User: The target is acylphosphatase: MKAVHIIVHGVVQGVGFRYFVWRRARAYNIHGWVRNRPDGTVEILAQGEEGMLNEFIKEVKIGPPAAHVTRVDIQESSPDFTLNDFEIRF
The starting nanobody, numbered sequentially like the target, is: EVQLVESGGGLVQPGGSLRLSCAASGRTFIVLAMGWYRQAPGKGRELVAGIDGFTGSTGYADSVKGRFTISRDNAKNTLYLQMNSLRPEDTAVYYCAFIVVYEDDPEGLDVDYWGQGTLVTVSS

Folding the sequences together gives this model.
Amino acid sequence: MKAVHIIVHGVVQGVGFRYFVWRRARAYNIHGWVRNRPDGTVEILAQGEEGMLNEFIKEVKIGPPAAHVTRVDIQESSPDFTLNDFEIRF
Amino acid sequence: EVQLVESGGGLVQPGGSLRLSCAASGRTFIVLAMGWYRQAPGKGRELVAGIDGFTGSTGYADSVKGRFTISRDNAKNTLYLQMNSLRPEDTAVYYCAFIVVYEDDPEGLDVDYWGQGTLVTVSS
Repeated sequence: MKAVHIIVHGVVQGVGFRYFVWRRARAYNIHGWVRNRPDGTVEILAQGEEGMLNEFIKEVKIGPPAAHVTRVDIQESSPDFTLNDFEIRF
Repeated sequence: EVQLVESGGGLVQPGGSLRLSCAASGRTFIVLAMGWYRQAPGKGRELVAGIDGFTGSTGYADSVKGRFTISRDNAKNTLYLQMNSLRPEDTAVYYCAFIVVYEDDPEGLDVDYWGQGTLVTVSS
């Protein structure tokens, strides 16, 4: 179990990014959440099996077709075992 | 498009209760998340309570924990906020918000919708 905190920069709000991330998280069995930040970025907390988490991160760096990702900040974090699914948050 | 219609606001004495409702209608959609926000005079908008569209997991602002309860009906198109032990500082315009995706949208664009608000006044 590995966890990361991700901030996605670029043209990433209003482009289907939160739903894209949710679908990919389910595909890779990633738990956590995604939300839009007031500064225009997308914030993700993601945890799962390291190999699956790495594949998830690759997809986040691409984003959905309408997005233009310019930078992805990633920091390791401690797993939160209370997170049992992947959610879209406000 | 989707329309959100709030109801249940009004004038209530401190210690009283109100139940807010938010009915969603229109184009067929999948609910990703739902919530209640409030905006007091001269203040910014704050999230009061939220509920996940898939798991039903709930979260609350510290200022309302133990007094307010967010819920939805089984059809997932109506959102409620039960407000108990109301205080004058709860006075605000309350807005419901949905994050949705349309079932027929091939691009899967997630969209935020807001109600027009319902006024809650807590005063003696």

Model: All structures and binding outcomes here are computed predictions, not assay measurements.

User: Binder F54, in CDR2, rests against target W22. Does F54→I make the binder less effective?

Model: No, it is predicted to be about equally effective. I54 still meets W22, suggesting that this hydrophobic contact needs no aromatic ring. The starting design remains the incumbent, the best so far.

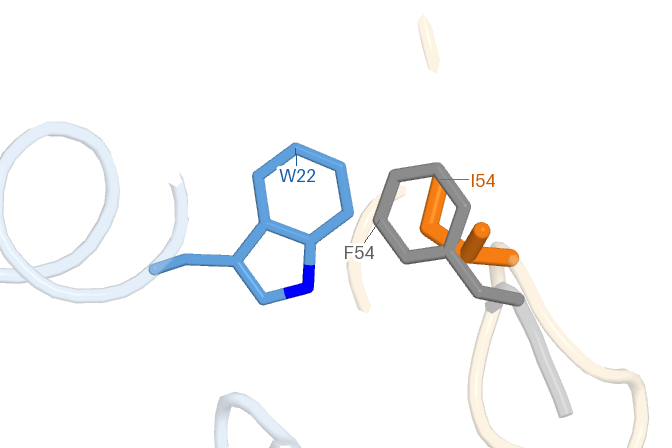
F54→I beside target W22, with the old side chain gray, the new one orange and target residues blue. Only one of the repeated predictions is pictured each time, with dashes for its possible hydrogen bonds; some don't hold up in repeat predictions, and the text doesn't count them.

User: G35, in CDR1, grazes target F90. Tell me whether G35→S affects binding.

Model: It seems to: predicted binding weakens. S35 presses against F90, while binder D52 loses contact with target E87. Even a small side chain may crowd this spot, so glycine stays.

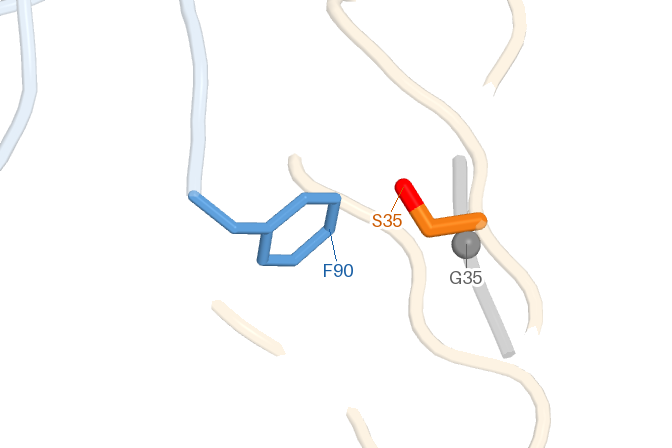
G35→S near target F90.

User: Neighboring M34 also skims target F90. Does the M34→I variant bind less well than the incumbent?

Model: No, about as well in the predictions. I34 is just as marginal to the interface, and the incumbent stands.

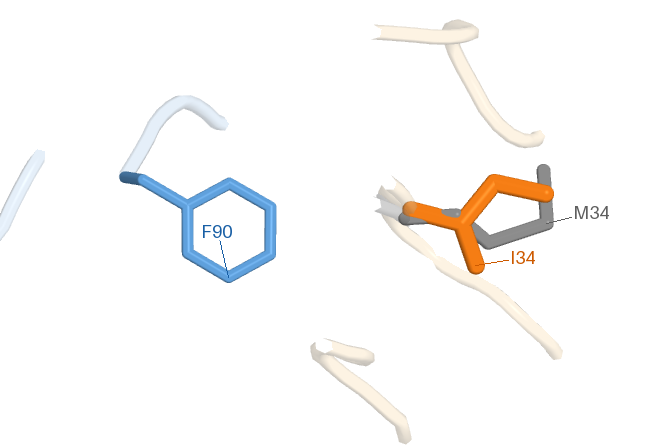
M34→I near target F90.

User: L32, in CDR1, contacts target Y19 and I88. True or false: L32→I would favor binding.

Model: False; it is predicted to disfavor binding strongly, leaving no reliable bound arrangement. Isoleucine branches closer to the backbone, which may spoil the fit between the target's helix and strand.

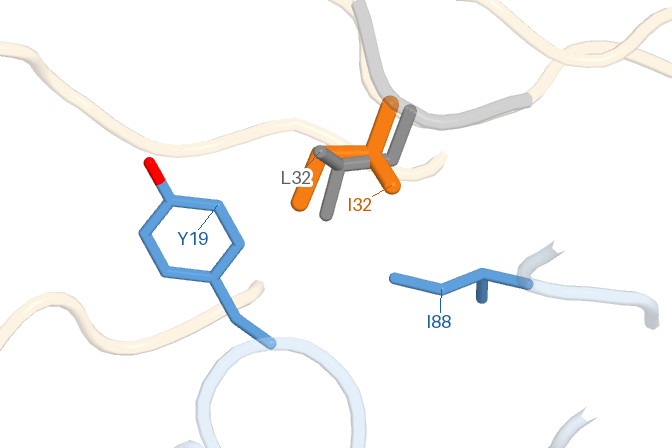
L32→I with target Y19 and I88.

User: F54 meets target W22, and S57 brushes E87. In CDR3, D110 lies against target G16, R18 and Y19, with backbone hydrogen bonds and a salt bridge to R18. Does F54→W/S57→T/D110→T make the binder less effective?

Model: Yes, far less in the predictions, with no dependable placement. Losing D110's charge is a plausible cause, though this candidate cannot separate the mutations.

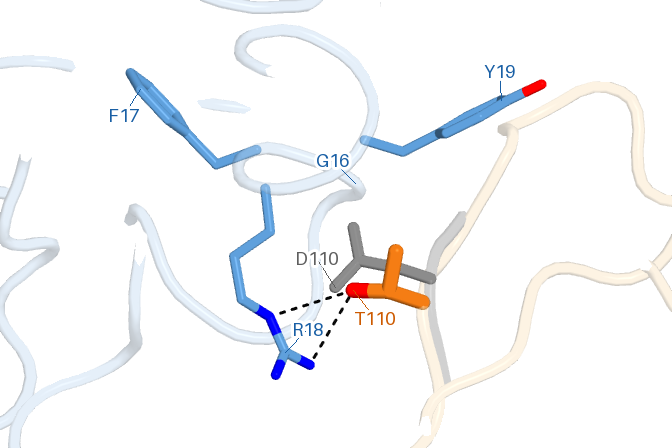
D110→T with target G16, F17, R18 and Y19.

User: G108, in CDR3, only grazes target G16 and Y19. Tell me whether G108→W affects binding.

Model: It seems to: predicted binding improves. W108 settles against Y19, probably covering aromatic surface that glycine leaves exposed. This candidate becomes the incumbent.

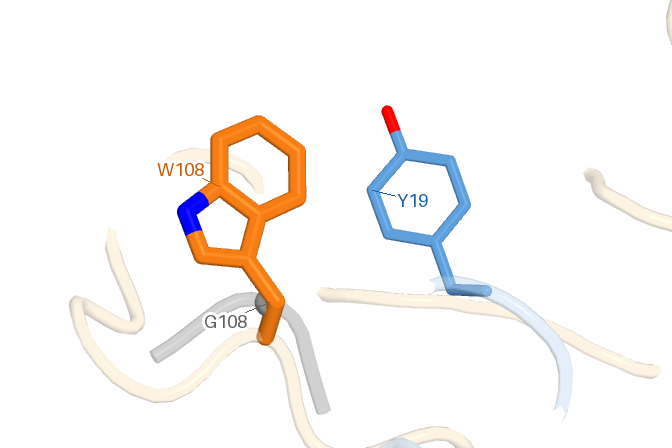
G108→W beside target Y19.

User: L32 contacts target Y19 and I88, while D110 and D112 form salt bridges with target R18. Does the L32→E/D110→R/D112→T variant bind less well?

Model: Yes, much less well by prediction, with no trustworthy complex. It puts charge into a hydrophobic contact, removes both acids and sets arginine against arginine. Any of these could hurt.

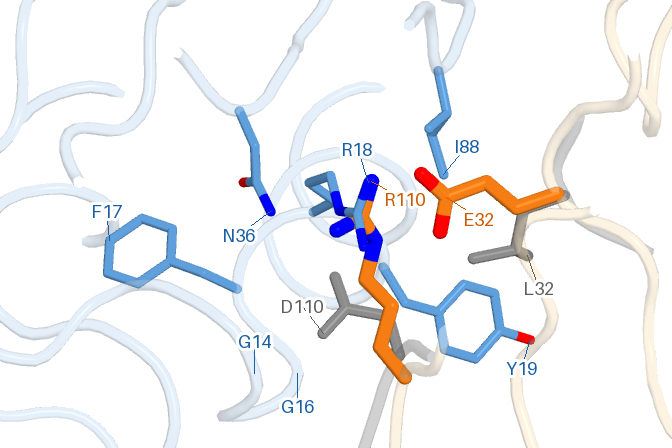
D110→R and L32→E, overlaid on the incumbent's pose, with target G16, R18, Y19 and I88.

User: S57, in CDR2, now hydrogen-bonds to target E87. True or false: S57→K would favor binding.

Model: False; predicted binding is essentially unaffected. K57 hydrogen-bonds to target N84 and forms a salt bridge with D85, but binder D52 loses contact with E87. Gains and losses may cancel, and serine stays.

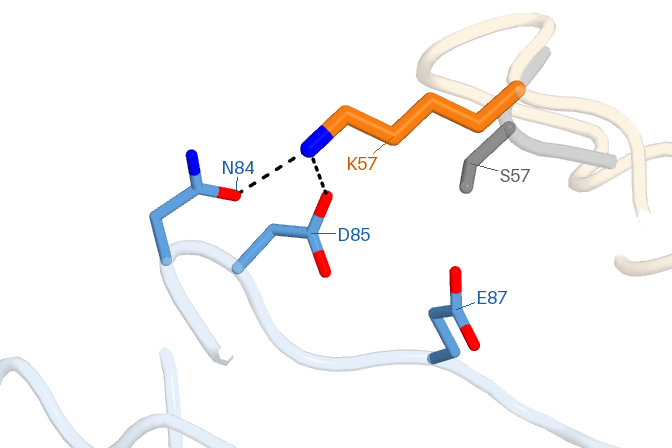
S57→K with target N84, D85 and E87.

User: D52, in CDR2, sits against the like-charged target E87. F98, in CDR3, has no steady contact, and D112 pairs with target R18. Does D52→E/F98→M/D112→N make the binder less effective?

Model: Yes, it is predicted to be less effective. E52 still adjoins E87, M98 skims F90, and N112 offers R18 only a hydrogen bond. The lost salt bridge may contribute, though it is not isolated.

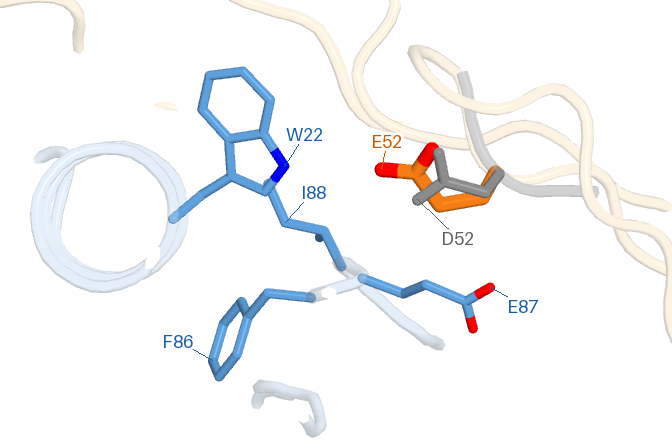
D52→E with target W22, F86, E87 and I88.

User: In CDR3, Y102 has no lasting contact, W108 rests on target Y19, and V111 brushes R18. Tell me whether Y102→L/W108→G/V111→Y affects binding.

Model: It seems to: predicted binding weakens sharply. Neither L102 nor Y111 holds a contact, and G108 merely grazes G16. Undoing the helpful tryptophan probably explains part of the drop.

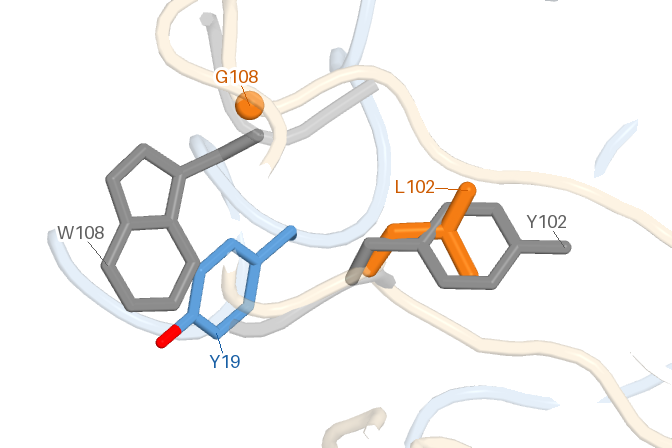
W108→G and Y102→L with target Y19.

User: D110 hydrogen-bonds to the backbone of target G16 and R18 and pairs with R18's charge. Does the D110→T variant bind less well?

Model: Yes, far less well in the predictions, with no credible docking. Short, neutral threonine presumably cannot replace a carboxylate that engages both backbone and arginine. This mutation alone could account for the earlier F54→W/S57→T/D110→T result.

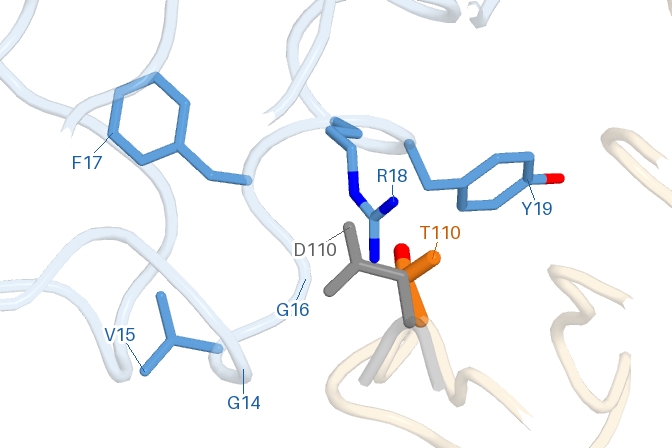
D110→T with target G14 through Y19.

User: V111 makes only glancing contact with target R18. True or false: V111→Y alone would favor binding.

Model: True, according to the predictions, and it joins W108 in the incumbent. Y111 also just brushes R18, so the contacts do not explain the gain. The earlier drop with Y102→L/W108→G/V111→Y therefore probably comes from the other mutations.

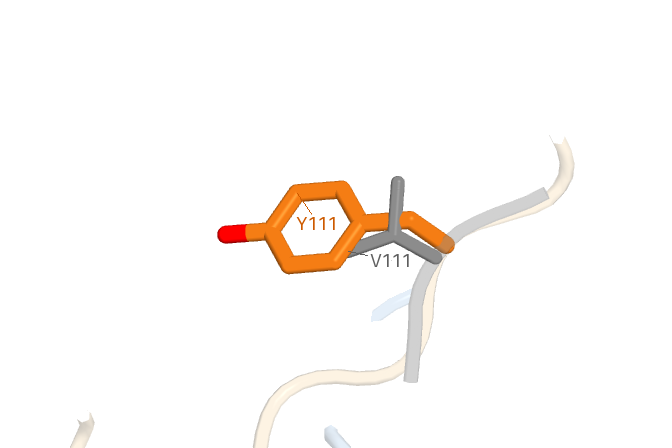
V111→Y, with no target residue close enough to be drawn.

User: A33, in CDR1, contacts target I88 and F90. In CDR3, A97 meets F90 and W108 meets Y19. Does A33→I/A97→L/W108→F make the binder less effective?

Model: Yes, predicted binding is weaker. I33 adds target R89, L97 keeps F90, F108 adds R23, and D110 reaches G14. However, target R18 loses its backbone hydrogen bond with D110 and its salt bridge with D112. Extra bulk near F90 may shift the binder, though no single mutation can be blamed.

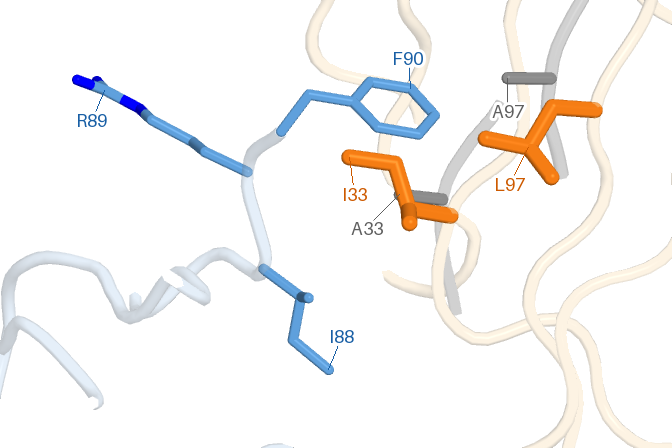
A33→I and A97→L with target I88, R89 and F90.

User: G35 lightly touches target F90. Tell me whether G35→P affects binding.

Model: It seems to: predicted binding weakens greatly, and the placement becomes uncertain. As with serine, space may be short, and proline could also distort the backbone.

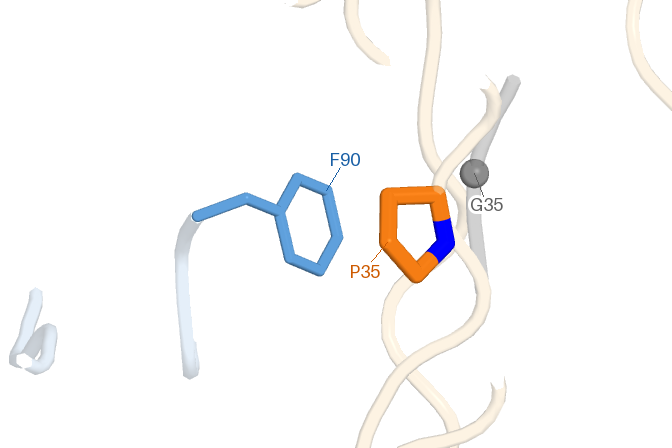
G35→P near target F90.

User: D52 contacts target E87 and hydrogen-bonds to I88's backbone. T55, also in CDR2, rests on target D85, while V100, in CDR3, has no stable contact. Does the D52→N/T55→S/V100→L variant bind less well?

Model: No, it is predicted to bind better and becomes the incumbent. N52 stays against E87 without the backbone bond, S55 skims D85 and E87, and L100 remains out of steady contact. Binder I99 gains contact with I88, while S57 loses its bond to E87. Removing an acid beside E87 may ease repulsion, but the credit belongs to the set.

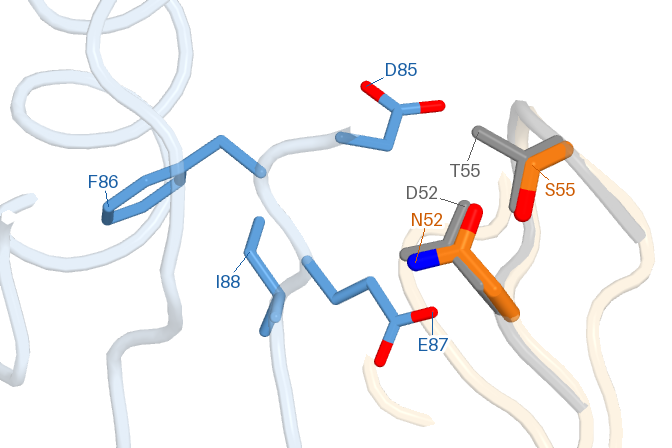
D52→N and T55→S with target D85, F86, E87 and I88.

User: G35 grazes target F90, F54 now contacts Y19 and W22, and D112 pairs with R18. True or false: G35→V/F54→M/D112→A would favor binding.

Model: False; it is predicted to disfavor binding heavily, with no convincing complex. Valine fits the pattern of crowding at position 35, and alanine cannot form a salt bridge, but their shares and methionine's are unknown.

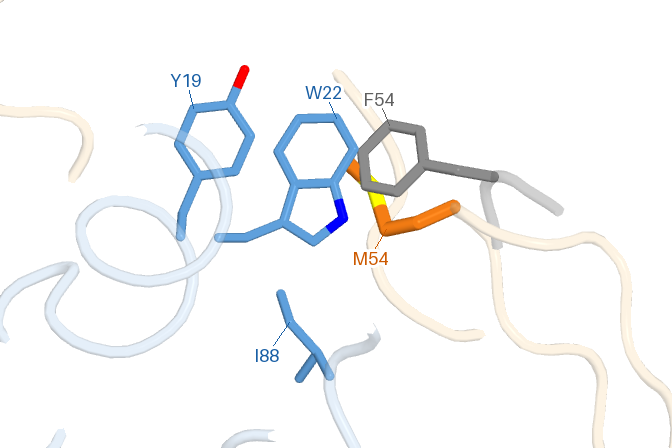
F54→M with target Y19, W22 and I88.

User: A33 contacts target F90, S57 brushes E87, and V101, in CDR3, lies against Y19. Does A33→M/S57→R/V101→W make the binder less effective?

Model: Yes, far less in the predictions, with no well-defined binding mode. Position 57 tolerates lysine, so bulk at 33 or 101 is the likelier cause.

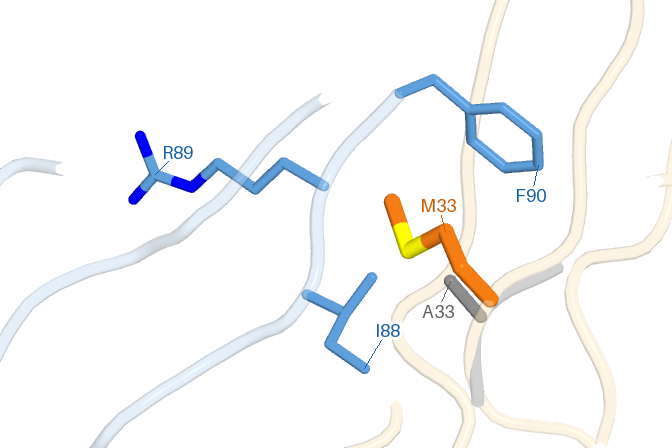
A33→M with target I88, R89 and F90.

User: Which design is best overall, and what does this target want?

Model: The incumbent, carrying D52→N/T55→S/V100→L/G108→W/V111→Y, has a confidently modelled interface and is predicted to bind far better than the start: EVQLVESGGGLVQPGGSLRLSCAASGRTFIVLAMGWYRQAPGKGRELVAGINGFSGSTGYADSVKGRFTISRDNAKNTLYLQMNSLRPEDTAVYYCAFILVYEDDPEWLDYDYWGQGTLVTVSS

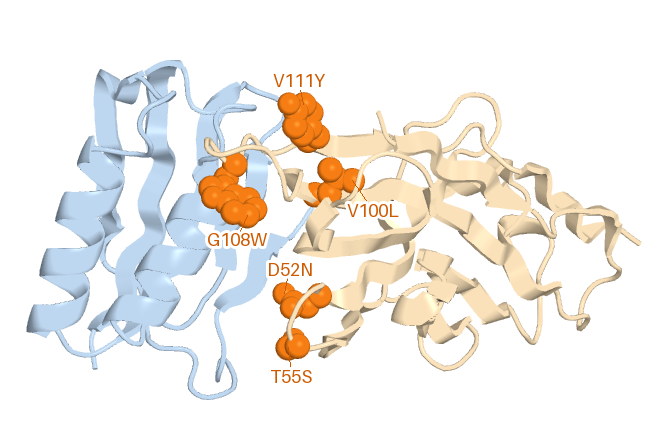
The final complex, with the target pale blue, the binder pale orange and mutated side chains as orange spheres.

The predictions favor an aspartate at binder position 110, engaging target R18 and the backbone where the V15–G16 loop enters the helix. D112 also pairs with R18 and looks worth keeping, though it never changes alone.

They favor hydrophobic cover for target Y19 from binder L32, V101 and W108, and for W22 from phenylalanine or isoleucine at 54. Binder L109 covers target V15, and I99 spans R18, I88 and F90. Target F90 seems to prefer small neighbors, binder A33, G35 and A97, alongside framework Y37 and L47. Tyrosine is favored at 111 for unclear reasons and, more tentatively, a neutral residue at 52 beside target E87.

The predictions argue against removing D110's charge, putting isoleucine at 32, replacing G35 or crowding F90. Extra contacts alone are no sign of better predicted binding.